The binder covers a largely hydrophobic stretch of a HIT family protein, formed by a short helix near the N-terminus and several neighbouring loops, with a few charged residues among them. Every structure and binding verdict here comes from computation rather than experiment.

Target: MFSCIFCRVVSGELPSYKLYEDDRVIAFLDIFPAVKGHILVVPKTHAENMFASDPEDIKATMKVVLDLAPKLEKALGADGINITINKGEAAGQSVFHTHVHILPRFKDDGKSLWGPMDSKPDLAELYEELKQNL

Starting binder: GEEEEEEYEEYKRLVRELYEKMKKIFKEGSDPGVSIKELKELMEEVEEVVEKVPKKSMLRFALARMLNMMEVRVRRLKRELEERRRRRRRRR

Structure prediction before any mutation:
């Protein structure tokens, strides 16, 4: 099993195009970006996903996102921003170290975060099921 | 120097080629078993290049990320293959 690549970025073993760093958080460019200006904001302490992270690390991470995202939007002349956090392979998580994606968007950039469902669920039935379990 | 810059550019081109190979396998793979074999062979090729690039090069991050992506994909494909075997056994 390979060691966590984001921990290796945090330690300095792997280099990065670093845009921010403090004692709890680091932000750097995604080396295989989905869009121009794709940034990762990462708590330094390892956890597999956001739900395994110390809530204080999540708070610190999101404070950095709140500061960086508007600056990035302005610097790139972006028309919008997606902020995403993936948990699990089905949601596209491929590095199992908590990270937040900042994805600048441009009008007509041809990217879609969401597609339509193949079939619509019975929402009333779904609601009752979820209400019983949440 | 000039020789080091030329060598770096050559490695950059190689890394790009490996990345494109990976992407092609991800996109065009229809048989999990074949894809697993191809990815494992590519991972070995990538590991060889890791040993040649400078430790502080951004190419190291790119190569490490590629290995991670392929390992995750291989694990997913192995689970798919095992699920197909279980479904066949249950039908019998």
């Amino acid at each position: 099993m390979f060691s966590c690549i984001f921990c290796r970025v945090v330690s300095g073993e792997l280099p990065s195009y670093k845009l921010y760093e403090d004692d709890r958080v680091i932000a750097f460019l995604d080396i295989f970006p989905a869009v121009k200006g794709h940034i990762l904001v990462v708590p330094k302490t390892h956890a597999e996903n956001m739900f395994a992270s110390d809530p204080e690390d999540i708070k610190a991470t999101m404070k950095v996102v709140l500061d960086l995202a508007p600056k990035l939007e302005k610097a790139l002349g972006a028309d919008g921003i997606n902020i995403t956090i993936n948990k699990g392979e089905a949601a596209g998580q491929s590095v199992f170290h908590t990270h937040v994606h900042i994805l600048p968007r441009f009008k007509d950039d041809g990217k879609s975060l969401w597609g339509p469902m193949d079939s619509k669920p019975d929402l009333a039935e779904l609601y009752e099921e979820l209400k019983q379990n949440l | 120097g000039e020789e080091e810059e030329e060598e770096y550019e050559e490695y950059k081109r190689l890394v790009r080629e490996l990345y494109e190979k990976m992407k092609k396998i991800f996109k065009e793979g229809s048989d999990p078993g074949v894809s697993i074999k191809e990815l494992k062979e590519l991972m070995e090729e990538v590991e060889e290049v890791v040993e040649k690039v400078p430790k502080k090069s951004m190419l190291r991050f790119a190569l490490a990320r590629m290995l991670n992506m392929m390992e995750v994909r291989v694990r997913r494909l192995k689970r798919e293959l095992e699920e197909r075997r279980r479904r066949r056994r249950r039908r019998r």

Each trial makes substitutions in the reference, the best binder so far. Substituted residues are the binder's; the residues they touch are the target's.

Problem 1. Asn68 rests on the target's Ile5 and hydrogen-bonds to the Ser94 backbone, Lys55 grazes Glu13 and Pro15, and Glu47 has no stable contact. Should E47D, K55R and N68R go into affinity maturation?

Solution. No; they seem to undermine predicted binding. Arg68 gives up both interactions and only brushes Ser3 and Ser94, so it may fit poorly here.

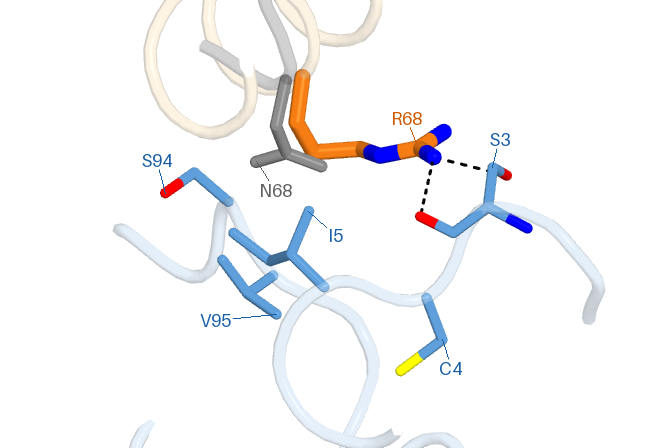
N68R near the target's Ile5 and Ser94, with the old side chain gray, the new one orange and target residues blue. The close-ups each come from a single predicted structure, whose polar contacts are dashed; some don't hold up in repeat predictions, and the text doesn't count them.

Problem 2. Phe61 lies against Val9, Phe28 and Ile31, while Ser57 skims Pro15 and Arg75 skims Phe96. Do S57V, F61M and R75E help or hurt?

Solution. They hurt predicted binding. Val57 gains packing against Pro15, Ser16 and Tyr17, but Met61 trades Phe28 for Leu14 and Glu75 has no lasting contact. The cause is not isolated.

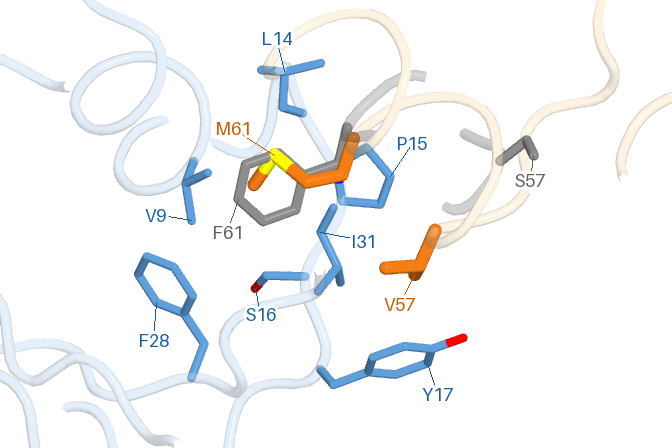
F61M and S57V with the target's Val9, Pro15, Tyr17 and Phe28.

Problem 3. Tyr19 touches Phe32, Phe61 sits on its hydrophobic patch, and Glu71 has no regular partner. Are Y19R, F61Y and E71G neutral for binding?

Solution. Yes, neutral as modelled. Arg19 still meets Phe32, and Tyr61 contacts Val9, Pro15 and Ile31, probably serving much as the old ring did.

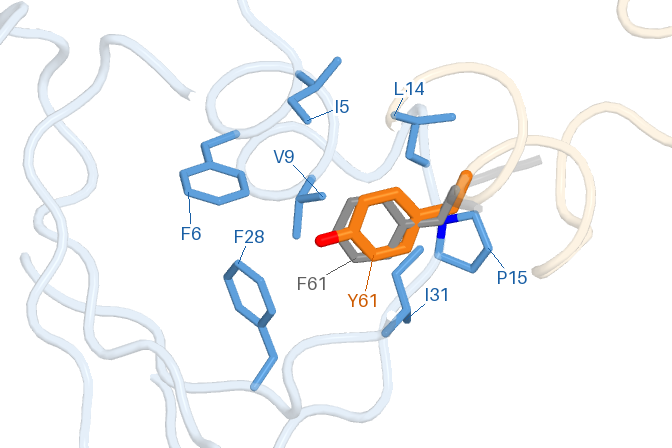
F61Y among the target's Val9, Pro15 and Ile31.

Problem 4. Arg65 contacts Ile5, Ile31 and Phe32 and forms a salt bridge with Asp30. Lys55 grazes Glu13 and Pro15, and Arg76 grazes Glu89. K55E, R65M and R76H: keep, cut or indifferent?

Solution. Indifferent; predicted binding is flat. Met65 loses the bridge but adds Phe6 and Val95, and His76 hydrogen-bonds to Glu89. These gains may offset the lost charge pair.

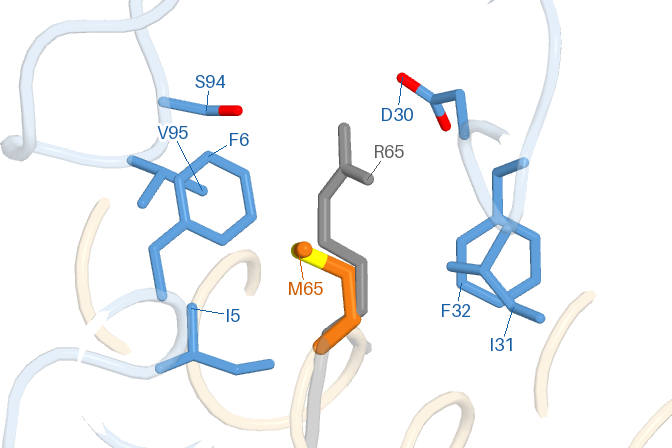
R65M beside the target's Ile5, Asp30, Phe32 and Val95.

Problem 5. Ala64 touches Leu14, Phe61 covers Val9, Phe28 and Ile31, and Val74 has no consistent contact. In which direction do F61L, A64L and V74I push binding?

Solution. Nowhere; predicted binding stays put. Leu61 retains only Ile31, while Leu64 adds Ile5, so loss and gain may cancel.

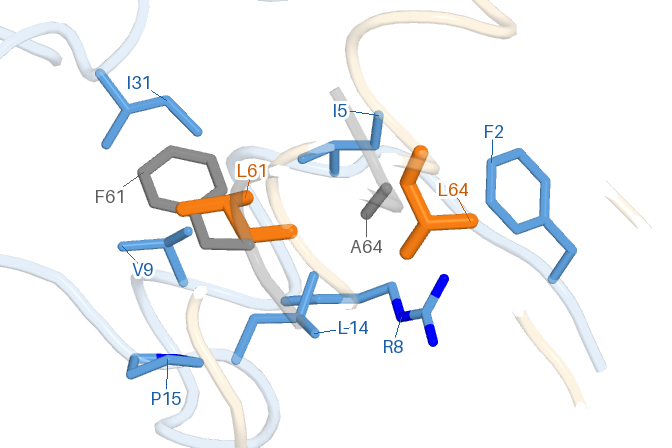
F61L and A64L near the target's Ile5, Leu14 and Ile31.

Problem 6. Lys56 hydrogen-bonds to the Gly12 backbone, Arg60 brushes Leu14, and Arg65 pairs with Asp30. Does the K56R, R60A, R65K variant bind more tightly than the reference?

Solution. No, about as tightly in the prediction. Arg56 preserves the hydrogen bond, and Lys65 loses the salt bridge but adds Val95. Arg60 apparently contributes little.

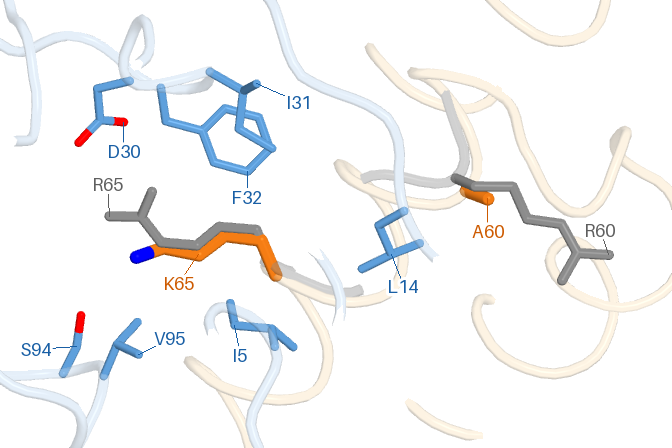
R65K and R60A with the target's Leu14, Asp30 and Val95.

Problem 7. Met58 lies along Pro15, Ser16 and Tyr17, Arg60 skims Leu14, and Asn68 engages Ile5 and the Ser94 backbone. Should M58F, R60E and N68D advance to affinity maturation?

Solution. Yes; they seem to boost predicted binding, and this becomes the reference. Phe58 extends to Ile31, and Glu60 packs against Leu14 and forms a salt bridge with Arg8. Asp68 makes only glancing contacts, so the larger hydrophobic face and the charge pair are the likelier contributors.

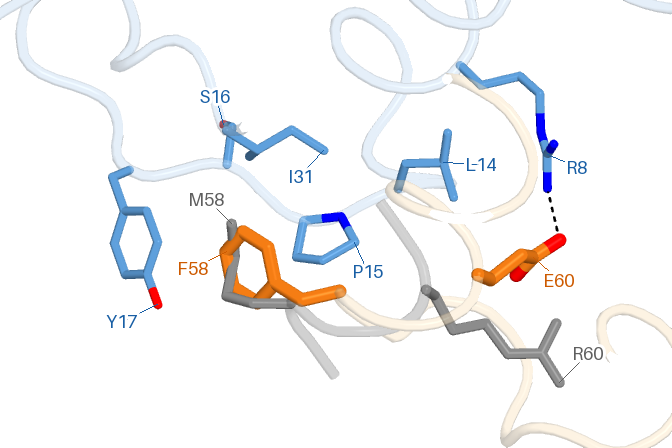
M58F and R60E with the target's Arg8, Pro15, Tyr17 and Ile31.

Problem 8. Val72 contacts Glu89, Ser94 and Phe96. Ala64 now just brushes Ile5 and Arg8, and Ser57 brushes Leu14 and Pro15. Do S57T, A64L and V72A help or hurt?

Solution. They help predicted binding, and all three enter the reference. Leu64 meets Phe2 and Ile5, the binder's Val50 and Leu67 also reach Phe2, and Ala72 keeps only Ser94. Enclosing Phe2 may explain the gain, though A64L earlier belonged to a neutral set.

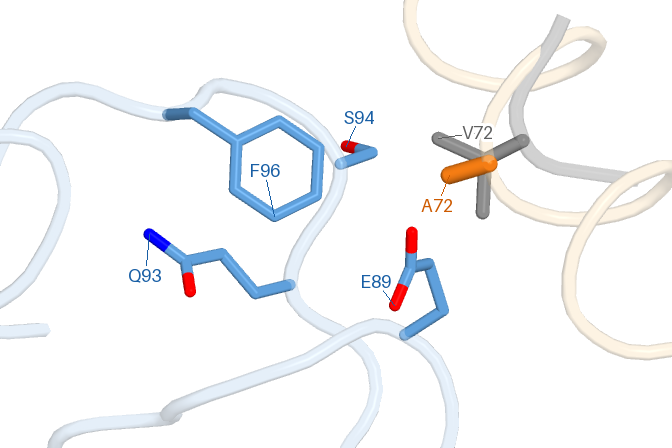
V72A near the target's Glu89, Ser94 and Phe96.

Problem 9. Lys56 leans on Glu13, Arg65 on Ile5 and Phe32 while bridging to Asp30, and Met69 on Phe32 and Ser94. Are K56R, R65Y and M69I a neutral change?

Solution. Yes, they are predicted to be neutral. Tyr65 hydrogen-bonds to Asp30 and adds Ile31 and Val95, plausibly making up for the bridge. Arg56 and Ile69 keep the old partners.

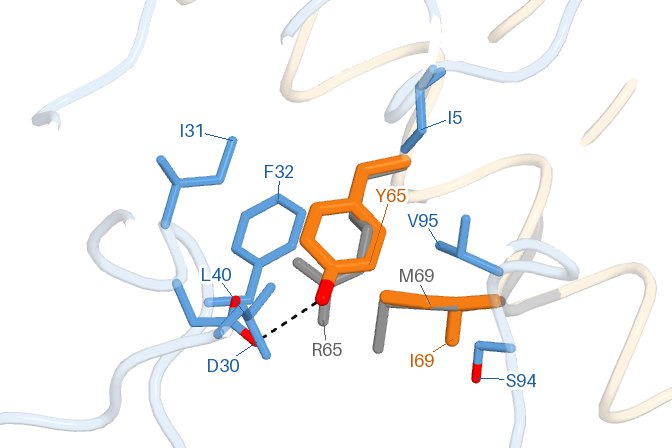
R65Y and M69I beside the target's Asp30, Phe32 and Ser94.

Problem 10. Leu64 covers Phe2 and Ile5, Arg65 pairs with Asp30, and Asp68 grazes Ile5, Ser94 and Val95. What is the call on L64M, R65E and D68I: keep, cut or indifferent?

Solution. Cut; predicted binding worsens despite Ile68's wider packing. Glu65 puts negative charge next to Asp30, a likely repulsion. Met64 also loses Ile5, and the binder's Val50 leaves Phe2.

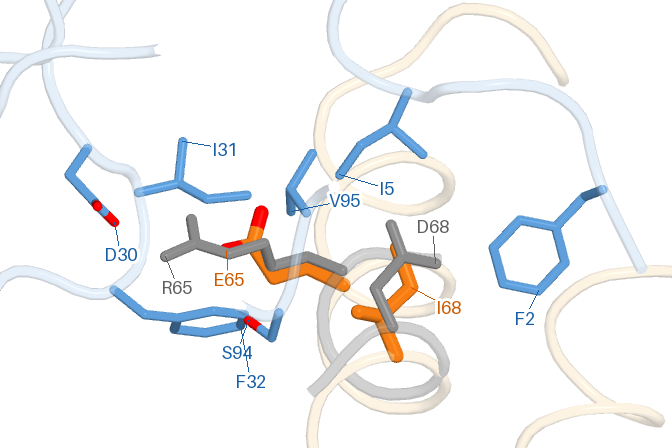
R65E and D68I with the target's Ile5, Asp30 and Val95.

Problem 11. Arg65 bridges to Asp30, Met69 touches Phe32 and Ser94, and Leu81 has no lasting contact. Which way do R65K, M69I and L81K push binding?

Solution. Neither way, as computed. Lys65 keeps the salt bridge this time and Ile69 keeps both partners, so the chemistry seems largely preserved.

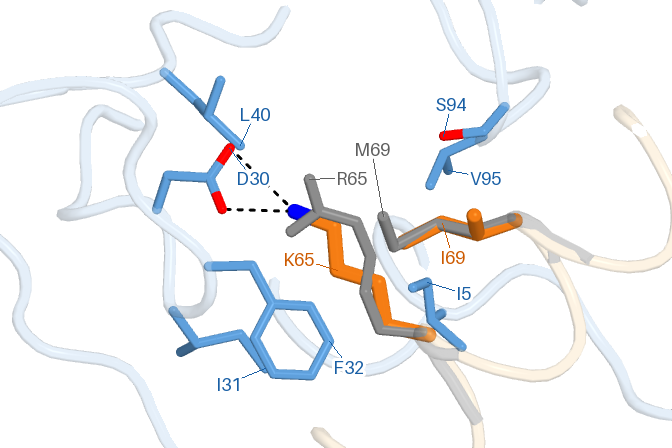
R65K and M69I near the target's Asp30, Phe32 and Ser94.

Problem 12. Tyr19 rests on Phe32, Glu47 skims Phe2, and Leu64 contacts Phe2 and Ile5. Does the Y19F, E47I, L64I variant bind more tightly than the reference?

Solution. No, less tightly in the model. Phe19 retains Phe32 and Ile47 finds Met1, but Ile64 loses Phe2. Branching closer to the backbone may cost it the necessary reach.

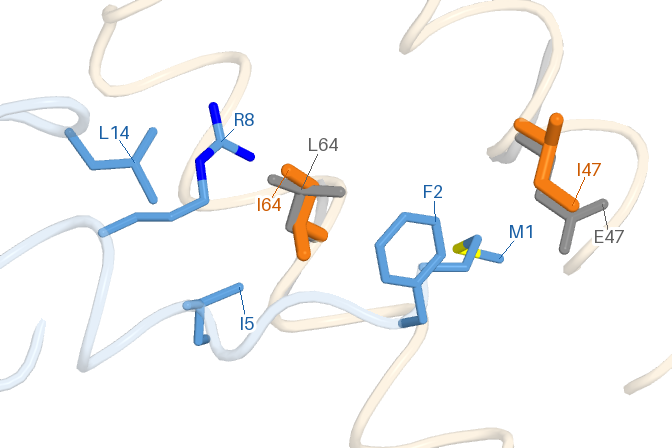
L64I and E47I with the target's Met1, Phe2 and Ile5.

Problem 13. Phe61 now nestles among Ile5, Phe6, Val9, Leu14 and Ile31. Lys56 touches Glu13, and Arg76 touches Glu89. Should K56L, F61Y and R76V go into affinity maturation?

Solution. Optional; predicted binding seems unaffected. Tyr61 keeps every partner except Phe6. Leu56 and Val76 hold the old contacts, suggesting that neither position needs its charge.

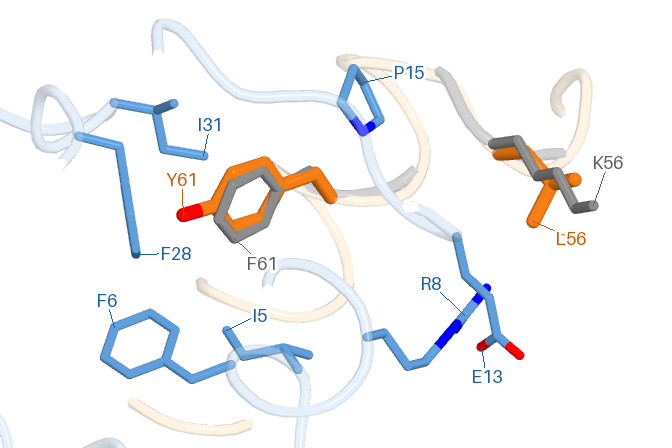
F61Y and K56L near the target's Ile5, Phe6, Glu13 and Ile31.

Problem 14. Glu47 brushes Phe2, Glu60 pairs with Arg8 and lies on Leu14, and Ala72 touches Ser94. Do E47Q, E60Q and A72L help or hurt?

Solution. They hurt, by the prediction. Uncharged Gln60 loses the salt bridge, and although Leu72 adds Glu89, the binder's Val50 and Leu64 come off Phe2. Both the lost charge pair and the added bulk could be responsible.

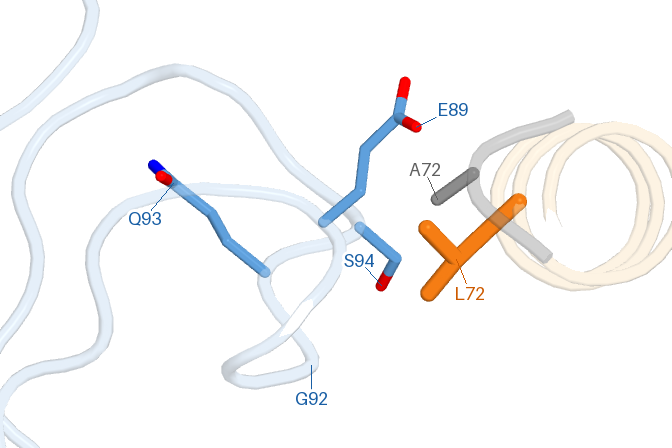
A72L beside the target's Glu89 and Ser94.

Problem 15. Phe61 fills its hydrophobic patch, Ala62 touches Phe32, and Ala72 touches Ser94. Are F61H, A62F and A72V neutral for binding?

Solution. No, they are predicted to be detrimental. His61 hydrogen-bonds to the Pro15 backbone but loses Ile5, Phe6 and Val9, perhaps being too polar for them. Phe62 and Val72 gain contacts yet may crowd the interface, as the binder's Met66 leaves Phe32.

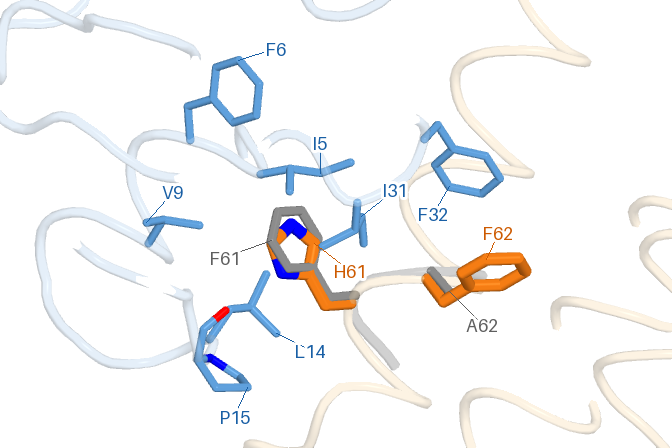
F61H and A62F among the target's Val9, Pro15, Ile31 and Phe32.

Problem 16. Phe58 spans Pro15, Ser16, Tyr17 and Ile31, Leu64 covers Phe2 and Ile5, and Leu67 meets Phe2. F58Y, L64F and L67I: keep, cut or indifferent?

Solution. Cut; predicted binding worsens sharply. Yet Tyr58 adds hydrogen bonds to the Ser16 and Tyr17 backbone, Phe64 adds Arg8 and Leu14, and Ile67 keeps Phe2. The binder's Phe61 loses Phe6, but so it does in neutral trials, and the contacts leave the drop unexplained.

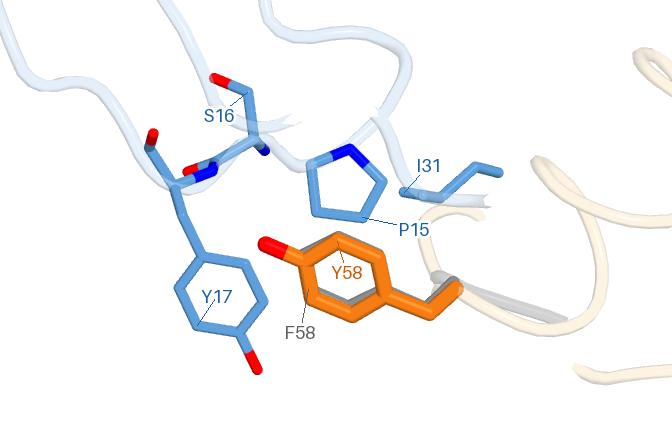
F58Y against the target's Pro15, Ser16, Tyr17 and Ile31.

The best design overall comes from trial 8 and carries S57T, M58F, R60E, A64L, N68D and V72A. It is predicted to bind better than the start, with a confidently modelled interface.

Final binder: GEEEEEEYEEYKRLVRELYEKMKKIFKEGSDPGVSIKELKELMEEVEEVVEKVPKKTFLEFALLRMLDMMEARVRRLKRELEERRRRRRRRR

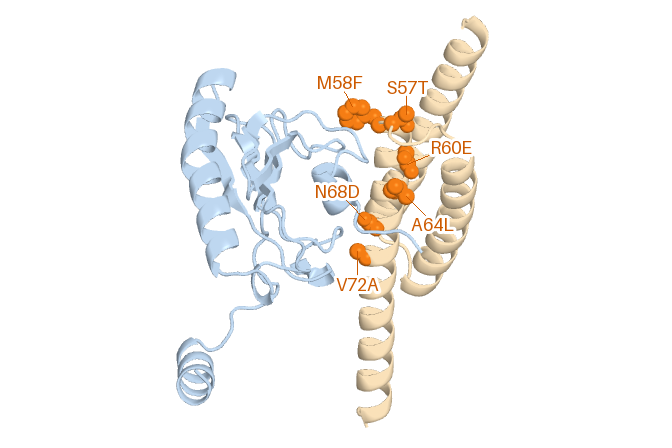
The final complex, target pale blue and binder pale orange, with side chains that differ from the start as orange spheres.

The predictions favor a hydrophobic face on the binder's third helix, though grouped substitutions make each preference an inference. They favor Phe58 along the target's Pro15 to Tyr17, Phe or Tyr at 61 against Ile5, Val9, Leu14 and Ile31, and leucines at 64 and 67 around Phe2. Binder positions 62, 66 and 69 cover Phe32.

Around this face, the favored design pairs Glu60 with the target's Arg8, Arg65 with Asp30, and Arg75 and Arg79 with Glu89. Position 65 tolerates Lys, Met or Tyr, and position 72 fares best with a small Ala.

The predictions argue against an acid facing Asp30, Met or His at 61, Arg or Ile at 68, and replacing Leu64. Extra bulk at 58, 62 or 72 also accompanies weaker predicted binding, even when it adds contacts.